# Mutating a nanobody against a class IC cytochrome c

The target is a class IC cytochrome c from Alphaproteobacteria: MYNFYKILIFVLLLFSNASYADDSAKGKLVAEGICSICHGINGIASSAGNSALVPNLIAQNKLYLIEKLNSYKNGKIEHHQMSLIAQMLSDDDIKNVAEWYSSIEIDIITEIEPLDY

The binder starts as this nanobody (VHH): EVQLVESGGGLVQPGGSLRLSCAASGFTYSTNLMAWFRQAPGKEREGVSGISSIGGPTYYADSVKGRFTISSDNAKNTVYLQMNSLRPEDTAVYYCARFESDEDSGNYYSTKDYWGKGTLVTVSS

In silico complex, binder last:
């Protein structure tokens, strides 16, 4: 499954993210105040009505979130709402909230345990 | 009809302070994000600070963090921007904006954003 190259890249990414554990706590505060109204505190956007316009952020790659938010902030990518929201965030806010959403662990549940015992 | 009225702009010396106000009226939805944007001559509009009706920390652009403070008086439907240690690069027209959450959709701010007419802040010696 994994070769040394893939394992090394994965370890480097985890190590970088682990060094920002305090950033995750600060990121949660940012998410509570501005992001969660649309994206949810855990990055699970509701699908009620036409909410498909709001992507889930849960467990998303940290560097992807940072690059996307910076692209909105500097006008490289325009979005009716997110461009305005990103302009209110500091560089530290962007790093911290990206750490919060990317650090949430998800699991795949593919087996239901019987209750016949 | 939603109306946003900014006030408090003016001419100030470098190192001085100003307090901007934005009074909101005519809104239908109570869940909102209020924000300050600014546009300097020859530059694109940029976000300055924001405050949400649902709580949480306030937000600041890097260029103003530590110098500007946003606050709200919900009884008056007014947000304030206290600007301290002003610099010539803070010279701009300051706009108040309101983003409302569409309570029918539940999880997305509506496409409705409202803007004031702006108040000029000039920082010059």
């Amino acid at each position: 499954m994994y070769n040394f190259y893939k394992i090394l890249i994965f370890v480097l990414l985890l190590f970088s993210n682990a060094s920002y554990a305090d950033d995750s706590a600060k990121g949660k505060l940012v998410a509570e105040g501005i992001c969660s109204i649309c994206h949810g505190i855990n990055g699970i956007a509701s699908s009620a009505g036409n909410s498909a316009l709001v992507p889930n952020l849960i467990a998303q790659n940290k560097l992807y979130l940072i690059e996307k938010l910076n692209s909105y902030k500097n006008g490289k990518i325009e979005h009716h709402q997110m461009s305005l929201i990103a302009q209110m965030l500091s560089d530290d806010d962007i790093k911290n909230v990206a750490e919060w959403y990317s650090s949430i662990e998800i699991d795949i549940i593919t087996e239901i345990e019987p209750l016949d015992y | 009809e939603v109306q946003l009225v900014e006030s408090g702009g003016g001419l100030v010396q470098p190192g001085g302070s100003l307090r901007l106000s934005c009074a909101a009226s005519g809104f239908t939805y109570s869940t909102n994000l209020m924000a300050w944007f600014r546009q300097a001559p020859g530059k694109e509009r940029e976000g300055v600070s924001g405050i949400s009706s649902i709580g949480g920390p306030t937000y600041y652009a890097d260029s103003v963090k530590g110098r500007f403070t946003i606050s709200s008086d919900n009884a008056k439907n007014t947000v304030y921007l206290q600007m301290n240690s002003l610099r010539p690069e803070d010279t701009a027209v300051y706009y108040c904006a309101r983003f409302e959450s569409d309570e029918d959709s539940g999880n997305y701010y509506s496409t409705k954003d409202y803007w004031g007419k702006g108040t000029l802040v000039t920082v010059s010696s």

The site combines helices and loops. On the helices, binder Leu33 and Tyr59 meet target Ile34, binder Ala35 meets target Met88, and binder Phe37, Phe99 and Trp115 gather around target Leu84. The binder's third complementarity-determining region (CDR3) also reaches target loop residues Ile37 and Cys38.

All mutations are in the binder, and numbering is sequential along each chain, with no antibody scheme. Structures and outcomes alike are computed, and none has been tested experimentally.

## 1. p.Tyr108Leu

In the starting design, our first parent sequence, CDR3 Tyr108 rests against target Val54. Leucine leaves the modelled interaction about the same and is not kept. It only grazes target Leu53, suggesting that the ring's contact contributes little.

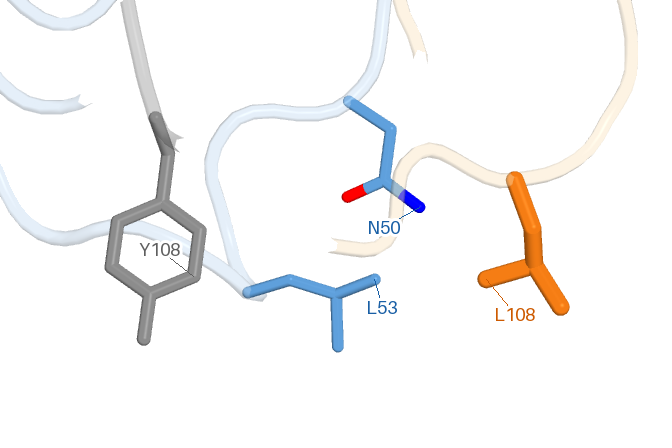
p.Tyr108Leu is shown with the old side chain gray, the new one orange, and target Asn50 and Leu53 blue. Here and below, any dashes link polar atoms that lie close in one sampled model; some don't hold up in repeat predictions, and the text doesn't count them.

## 2. p.Tyr108Phe

Phenylalanine removes just the hydroxyl from the ring beside target Val54. The predicted effect is neutral, so tyrosine stays. Phe108 merely brushes target Ala48, and the hydroxyl appears dispensable.

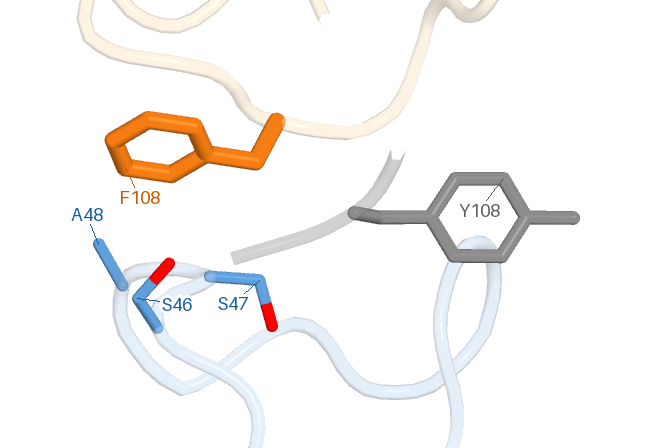
p.Tyr108Phe appears with target Ser46, Ser47 and Ala48.

## 3. p.Glu103Tyr and p.Tyr109Val

In CDR3, Glu103 has no steady partner, while Tyr109 lies against target Ile37 and Cys38. The modelled interaction gets stronger, and this variant becomes the parent sequence.

Tyr103 now covers target Gly40 and Ala45, and Val109 meets target Ser46, Ser51 and Val54. A ring can lie flat over small residues, and compact valine may fit the neighbouring loop better, but neither mutation can be credited alone.

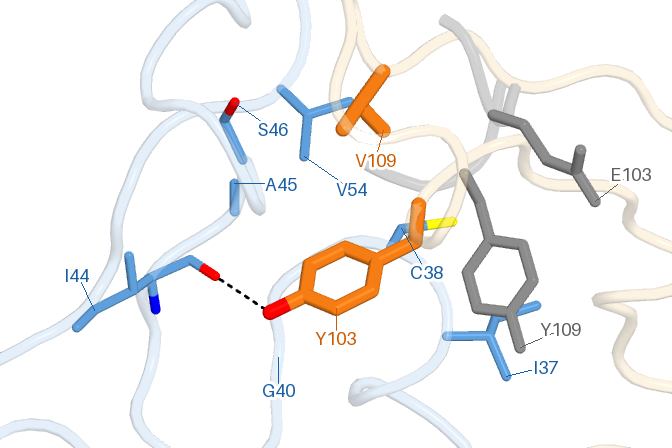
p.Glu103Tyr and p.Tyr109Val appear with target Ile37, Cys38, Gly40, Ala45, Ser46 and Val54.

## 4. p.Leu33Trp and p.Gly55Asn

CDR1 Leu33 contacts target Ile34, and CDR2 Gly55 skims target Glu32. The pair is expected to hurt and is dropped.

Trp33 hydrogen-bonds to the target's Gly33 backbone and touches its Ile34, Ile37, Ile85 and Met88, while Asn55 finds no steady partner. However, binder Ala35 loses target Met88, and binder Ile54 loses target Ile37. The indole may displace useful packing, or CDR2 may need glycine's flexibility.

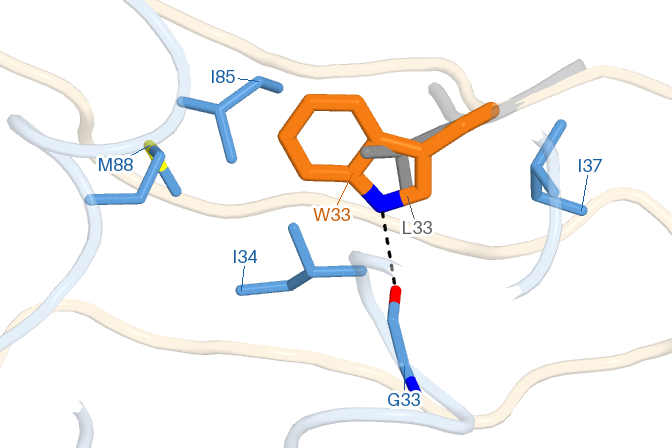
p.Leu33Trp is drawn with target Gly33, Ile34, Ile37, Ile85 and Met88.

## 5. p.Ser52Phe

CDR2 Ser52 lightly touches target Glu32, Gly33 and Ile37. With phenylalanine, the predicted effect is strongly negative, so serine stays. The variant cannot be placed reliably on the target, perhaps because a ring has no room so close to the helix.

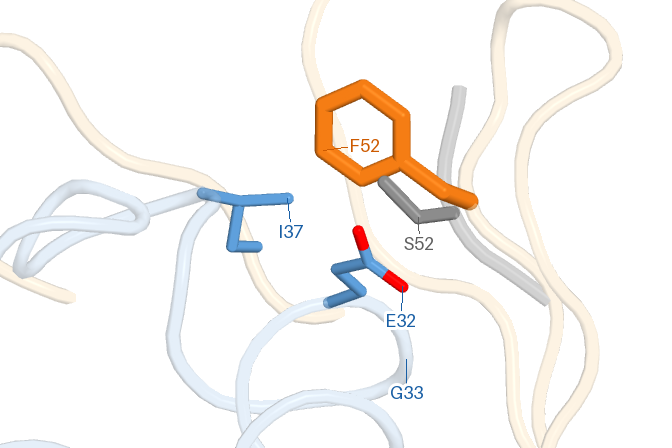
p.Ser52Phe is overlaid on the parent's pose, with target Glu32, Gly33 and Ile37.

## 6. p.Tyr108Ala

In the current parent sequence, binder Tyr108 has no steady target contact. Trimming it to alanine makes little predicted difference and is not adopted. Ala108 touches target Cys38 and forms a backbone hydrogen bond with target Ser46, yet these contacts bring no evident gain.

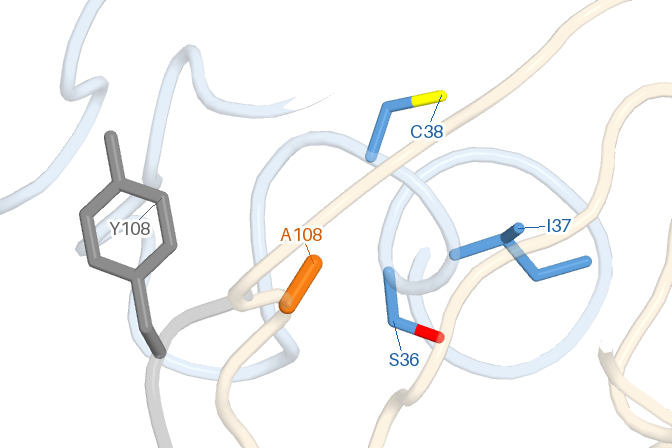
p.Tyr108Ala appears with target Ser36, Ile37 and Cys38.

## 7. p.Leu33Ile and p.Phe99Tyr

CDR1 Leu33 sits against target Ile34, and CDR3 Phe99 now against target Ile85. The modelled interaction gets weaker, and neither mutation is kept.

Ile33 reaches target Ile34 and Ile37, Tyr99 moves to target Leu84, and binder Asp62 approaches target Asp91. Charge repulsion, altered branching or a hydroxyl on a hydrophobic patch could each be responsible.

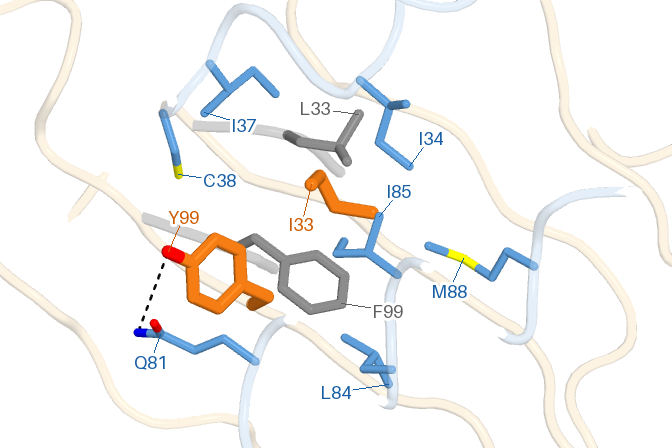
p.Leu33Ile and p.Phe99Tyr appear with target Ile34, Ile37, Leu84 and Ile85.

## 8. p.Ser101Asp

CDR3 Ser101 hydrogen-bonds to the backbone of target Ile37. Aspartate is expected to hurt and is rejected. No trustworthy arrangement of the complex emerges. If serine donates its bond to a carbonyl oxygen, a charged carboxylate could not replace it.

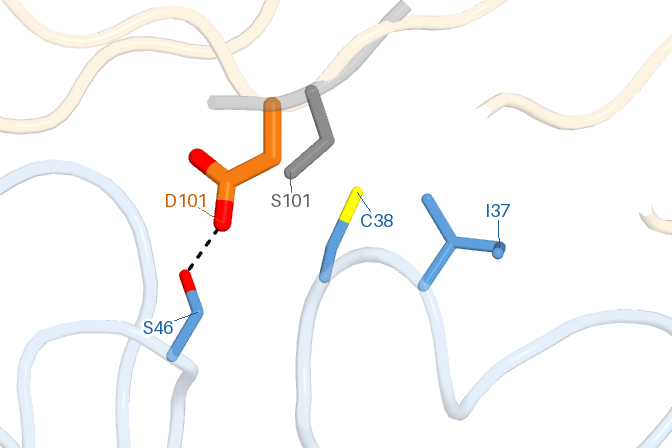
p.Ser101Asp is drawn with target Ile37, Cys38 and Ser46.

## 9. p.Asp113Gln

CDR3 Asp113 makes glancing contact with target His80 and Gln81. The predicted effect of glutamine is neutral, and the parent sequence stands.

Gln113 still brushes target Gln81, but the binder shifts. Its Tyr60 gains a backbone hydrogen bond with target Met88 while its Ser101 loses the bond to target Ile37, possibly an even trade.

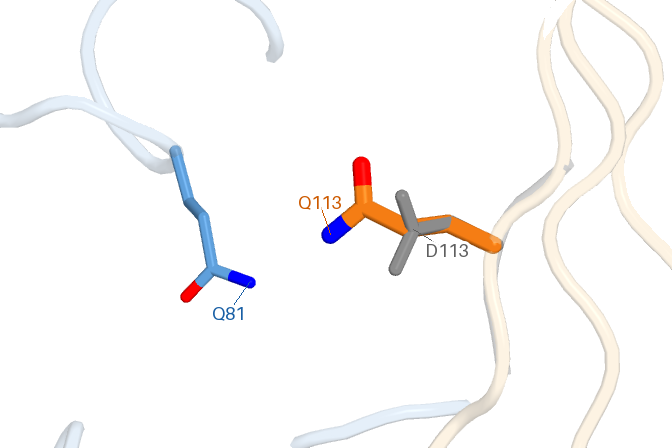
p.Asp113Gln appears with target Gln81.

## 10. p.Val109Asp

CDR3 Val109 nestles against target Ser46, Ser51 and Val54. Aspartate weakens the modelled interaction, so valine remains. Asp109 only grazes target Leu53, and binder Ile54 and Ser101 lose their packing and hydrogen bond, respectively, with target Ile37. Burying a charge against this uncharged surface is probably costly.

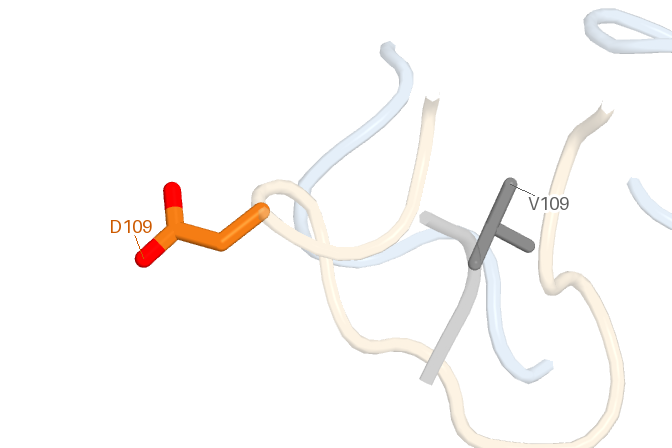
p.Val109Asp is shown with no target residue near enough to draw.

## 11. p.Gly50Ala

CDR2 Gly50 lies just within reach of target Met88. Adding a methyl group is expected neither to help nor to hurt, and glycine stays. The contact remains marginal, so the methyl seems tolerated without adding useful packing.

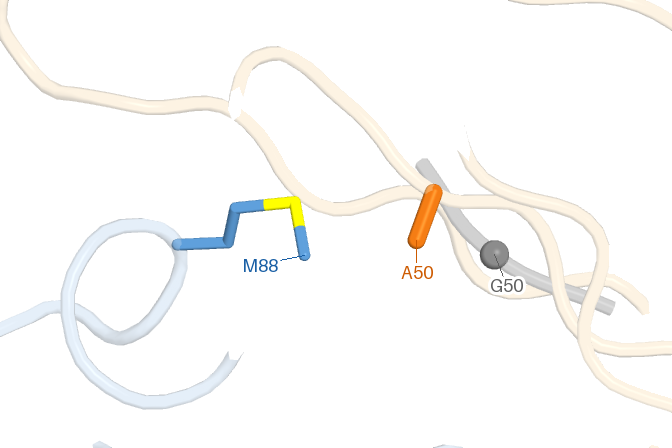
p.Gly50Ala appears with target Met88.

## 12. p.Tyr108Ser

Binder Tyr108, still without a steady partner, becomes small and polar. The modelled interaction holds level, leaving the parent sequence unchanged. Ser108 skims target Ser46 and Asn50, and the backbone of binder Asn107 gains a hydrogen bond to target Ser46. Again, the ring seems unimportant.

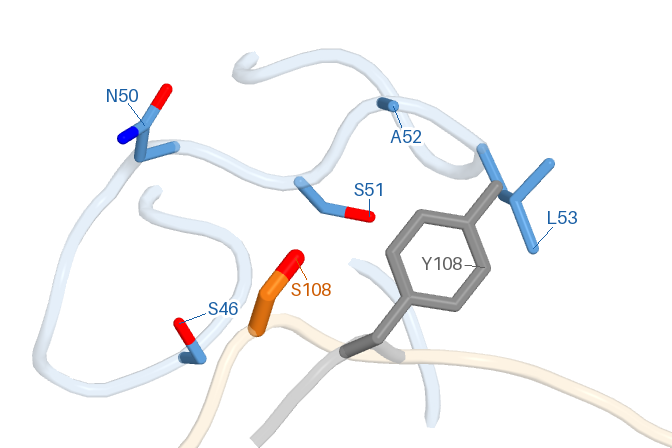
p.Tyr108Ser is drawn with target Ser46, Asn50 and Ser51.

## 13. p.Asn107Ser

CDR3 Asn107 brushes target Ser46, Ser47 and Asn50. The predicted effect of serine is probably negative, and it is not kept. Ser107 retains only a faint contact with target Ser47, and binder Ile54 loses target Ile37. These small changes offer no clear explanation.

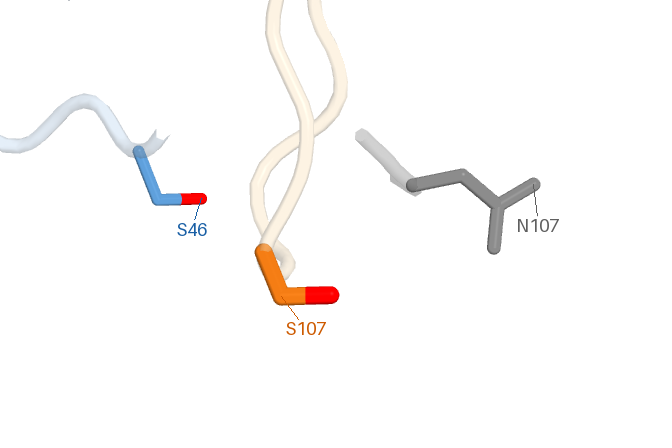
p.Asn107Ser appears with target Ser46.

## 14. p.Lys112Leu

CDR3 Lys112 scarcely reaches target Gln81. Leucine is expected to help and joins the parent sequence.

Leu112 settles against target Asn50. Binder Tyr108 and Ser110 gain contacts with target Ser46 and Ala48, respectively, and binder Tyr60 forms a backbone hydrogen bond with target Met88. Replacing a flexible, charged side chain may let CDR3 lie closer to this uncharged loop.

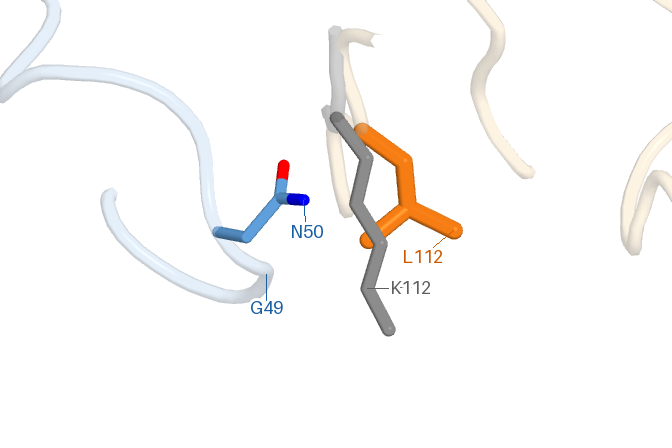
p.Lys112Leu is drawn with target Gly49 and Asn50.

## 15. p.Tyr108Leu

Binder Tyr108 now leans on target Ser46. With leucine, the modelled interaction gets stronger, and the mutation is carried forward.

Leu108 fits among target Cys38, Gly40, Ala45 and Ser46, while binder Thr111 and Asp113 gain hydrogen bonds to target Ser51. The same mutation is neutral in variant 1, so the intervening CDR3 mutations probably position the loop where a branched hydrophobic side chain can fit.

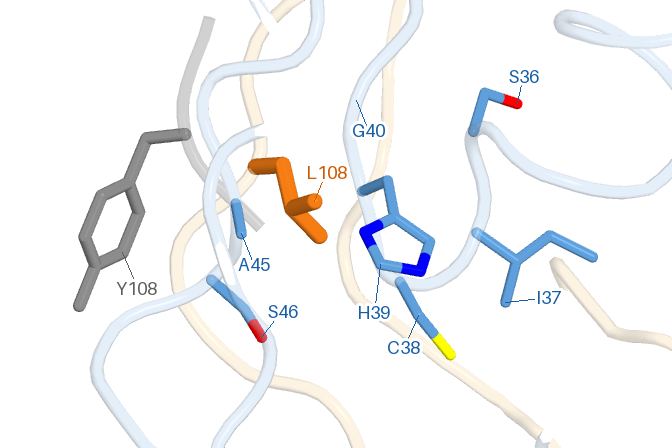
p.Tyr108Leu appears with target Cys38, Gly40, Ala45 and Ser46.

## 16. p.Gly50Trp and p.Tyr59Trp

In CDR2, Gly50 grazes target Met88, and Tyr59 lies across target Ile34 and Met88. The modelled interaction gets far weaker, and both mutations are discarded.

Trp50 takes over target Ile34 and Met88, while Trp59 hydrogen-bonds to target Asp93. The binder shifts, losing its Gly47 backbone bond to target Gln87 and its Asp62 salt bridge with target Lys73. The added bulk probably pushes the framework out of place, though the two mutations' effects cannot be separated.

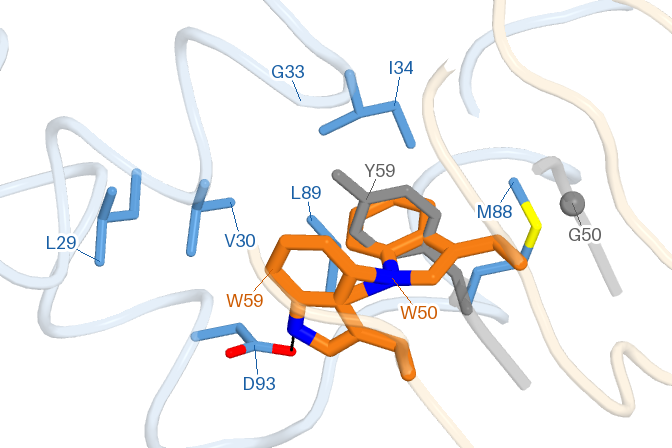
p.Gly50Trp and p.Tyr59Trp appear with target Leu29, Ile34, Met88 and Asp93.

## The resulting design

The best design is variant 15: EVQLVESGGGLVQPGGSLRLSCAASGFTYSTNLMAWFRQAPGKEREGVSGISSIGGPTYYADSVKGRFTISSDNAKNTVYLQMNSLRPEDTAVYYCARFESDYDSGNLVSTLDYWGKGTLVTVSS

It carries p.Glu103Tyr, p.Tyr108Leu, p.Tyr109Val and p.Lys112Leu, all in CDR3. Its interface is modelled with confidence, and its predicted interaction is far stronger than the starting design's.

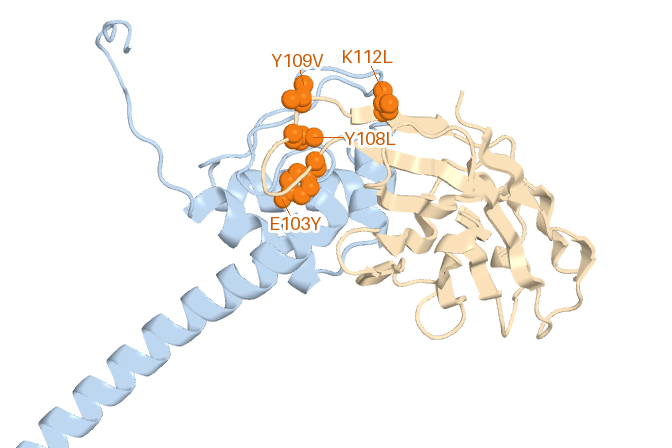
The final complex shows the target in pale blue, the binder in pale orange and the mutated side chains as orange spheres.

## What this target wants from a binder

The predictions favor preserving hydrophobic cover over the target's helices: binder Leu33, Ala35 and Tyr59 against target Ile34 and Met88, and binder Phe37 and Trp115 against target Leu84. Around this patch, binder Gly47 and Asp62 make polar links to target Gln87 and Lys73. Small hydroxyl side chains suit binder positions 52 and 101, which bond to the target backbone at Gly33 and Ile37.

Against the target's loops, the predictions favor leucine at binder position 112 and, in that setting, at 108, on top of the Tyr103 and Val109 pair. Binder Thr111 and Asp113 add hydrogen bonds along the target loop from Ala48 to Ser51.

They disfavor phenylalanine at binder position 52, aspartate at 101 or 109, paired tryptophans at 50 and 59, both double mutations involving Leu33, and probably serine at 107. Extra bulk facing the helices is best avoided, because even where it adds contacts, it can cost existing ones.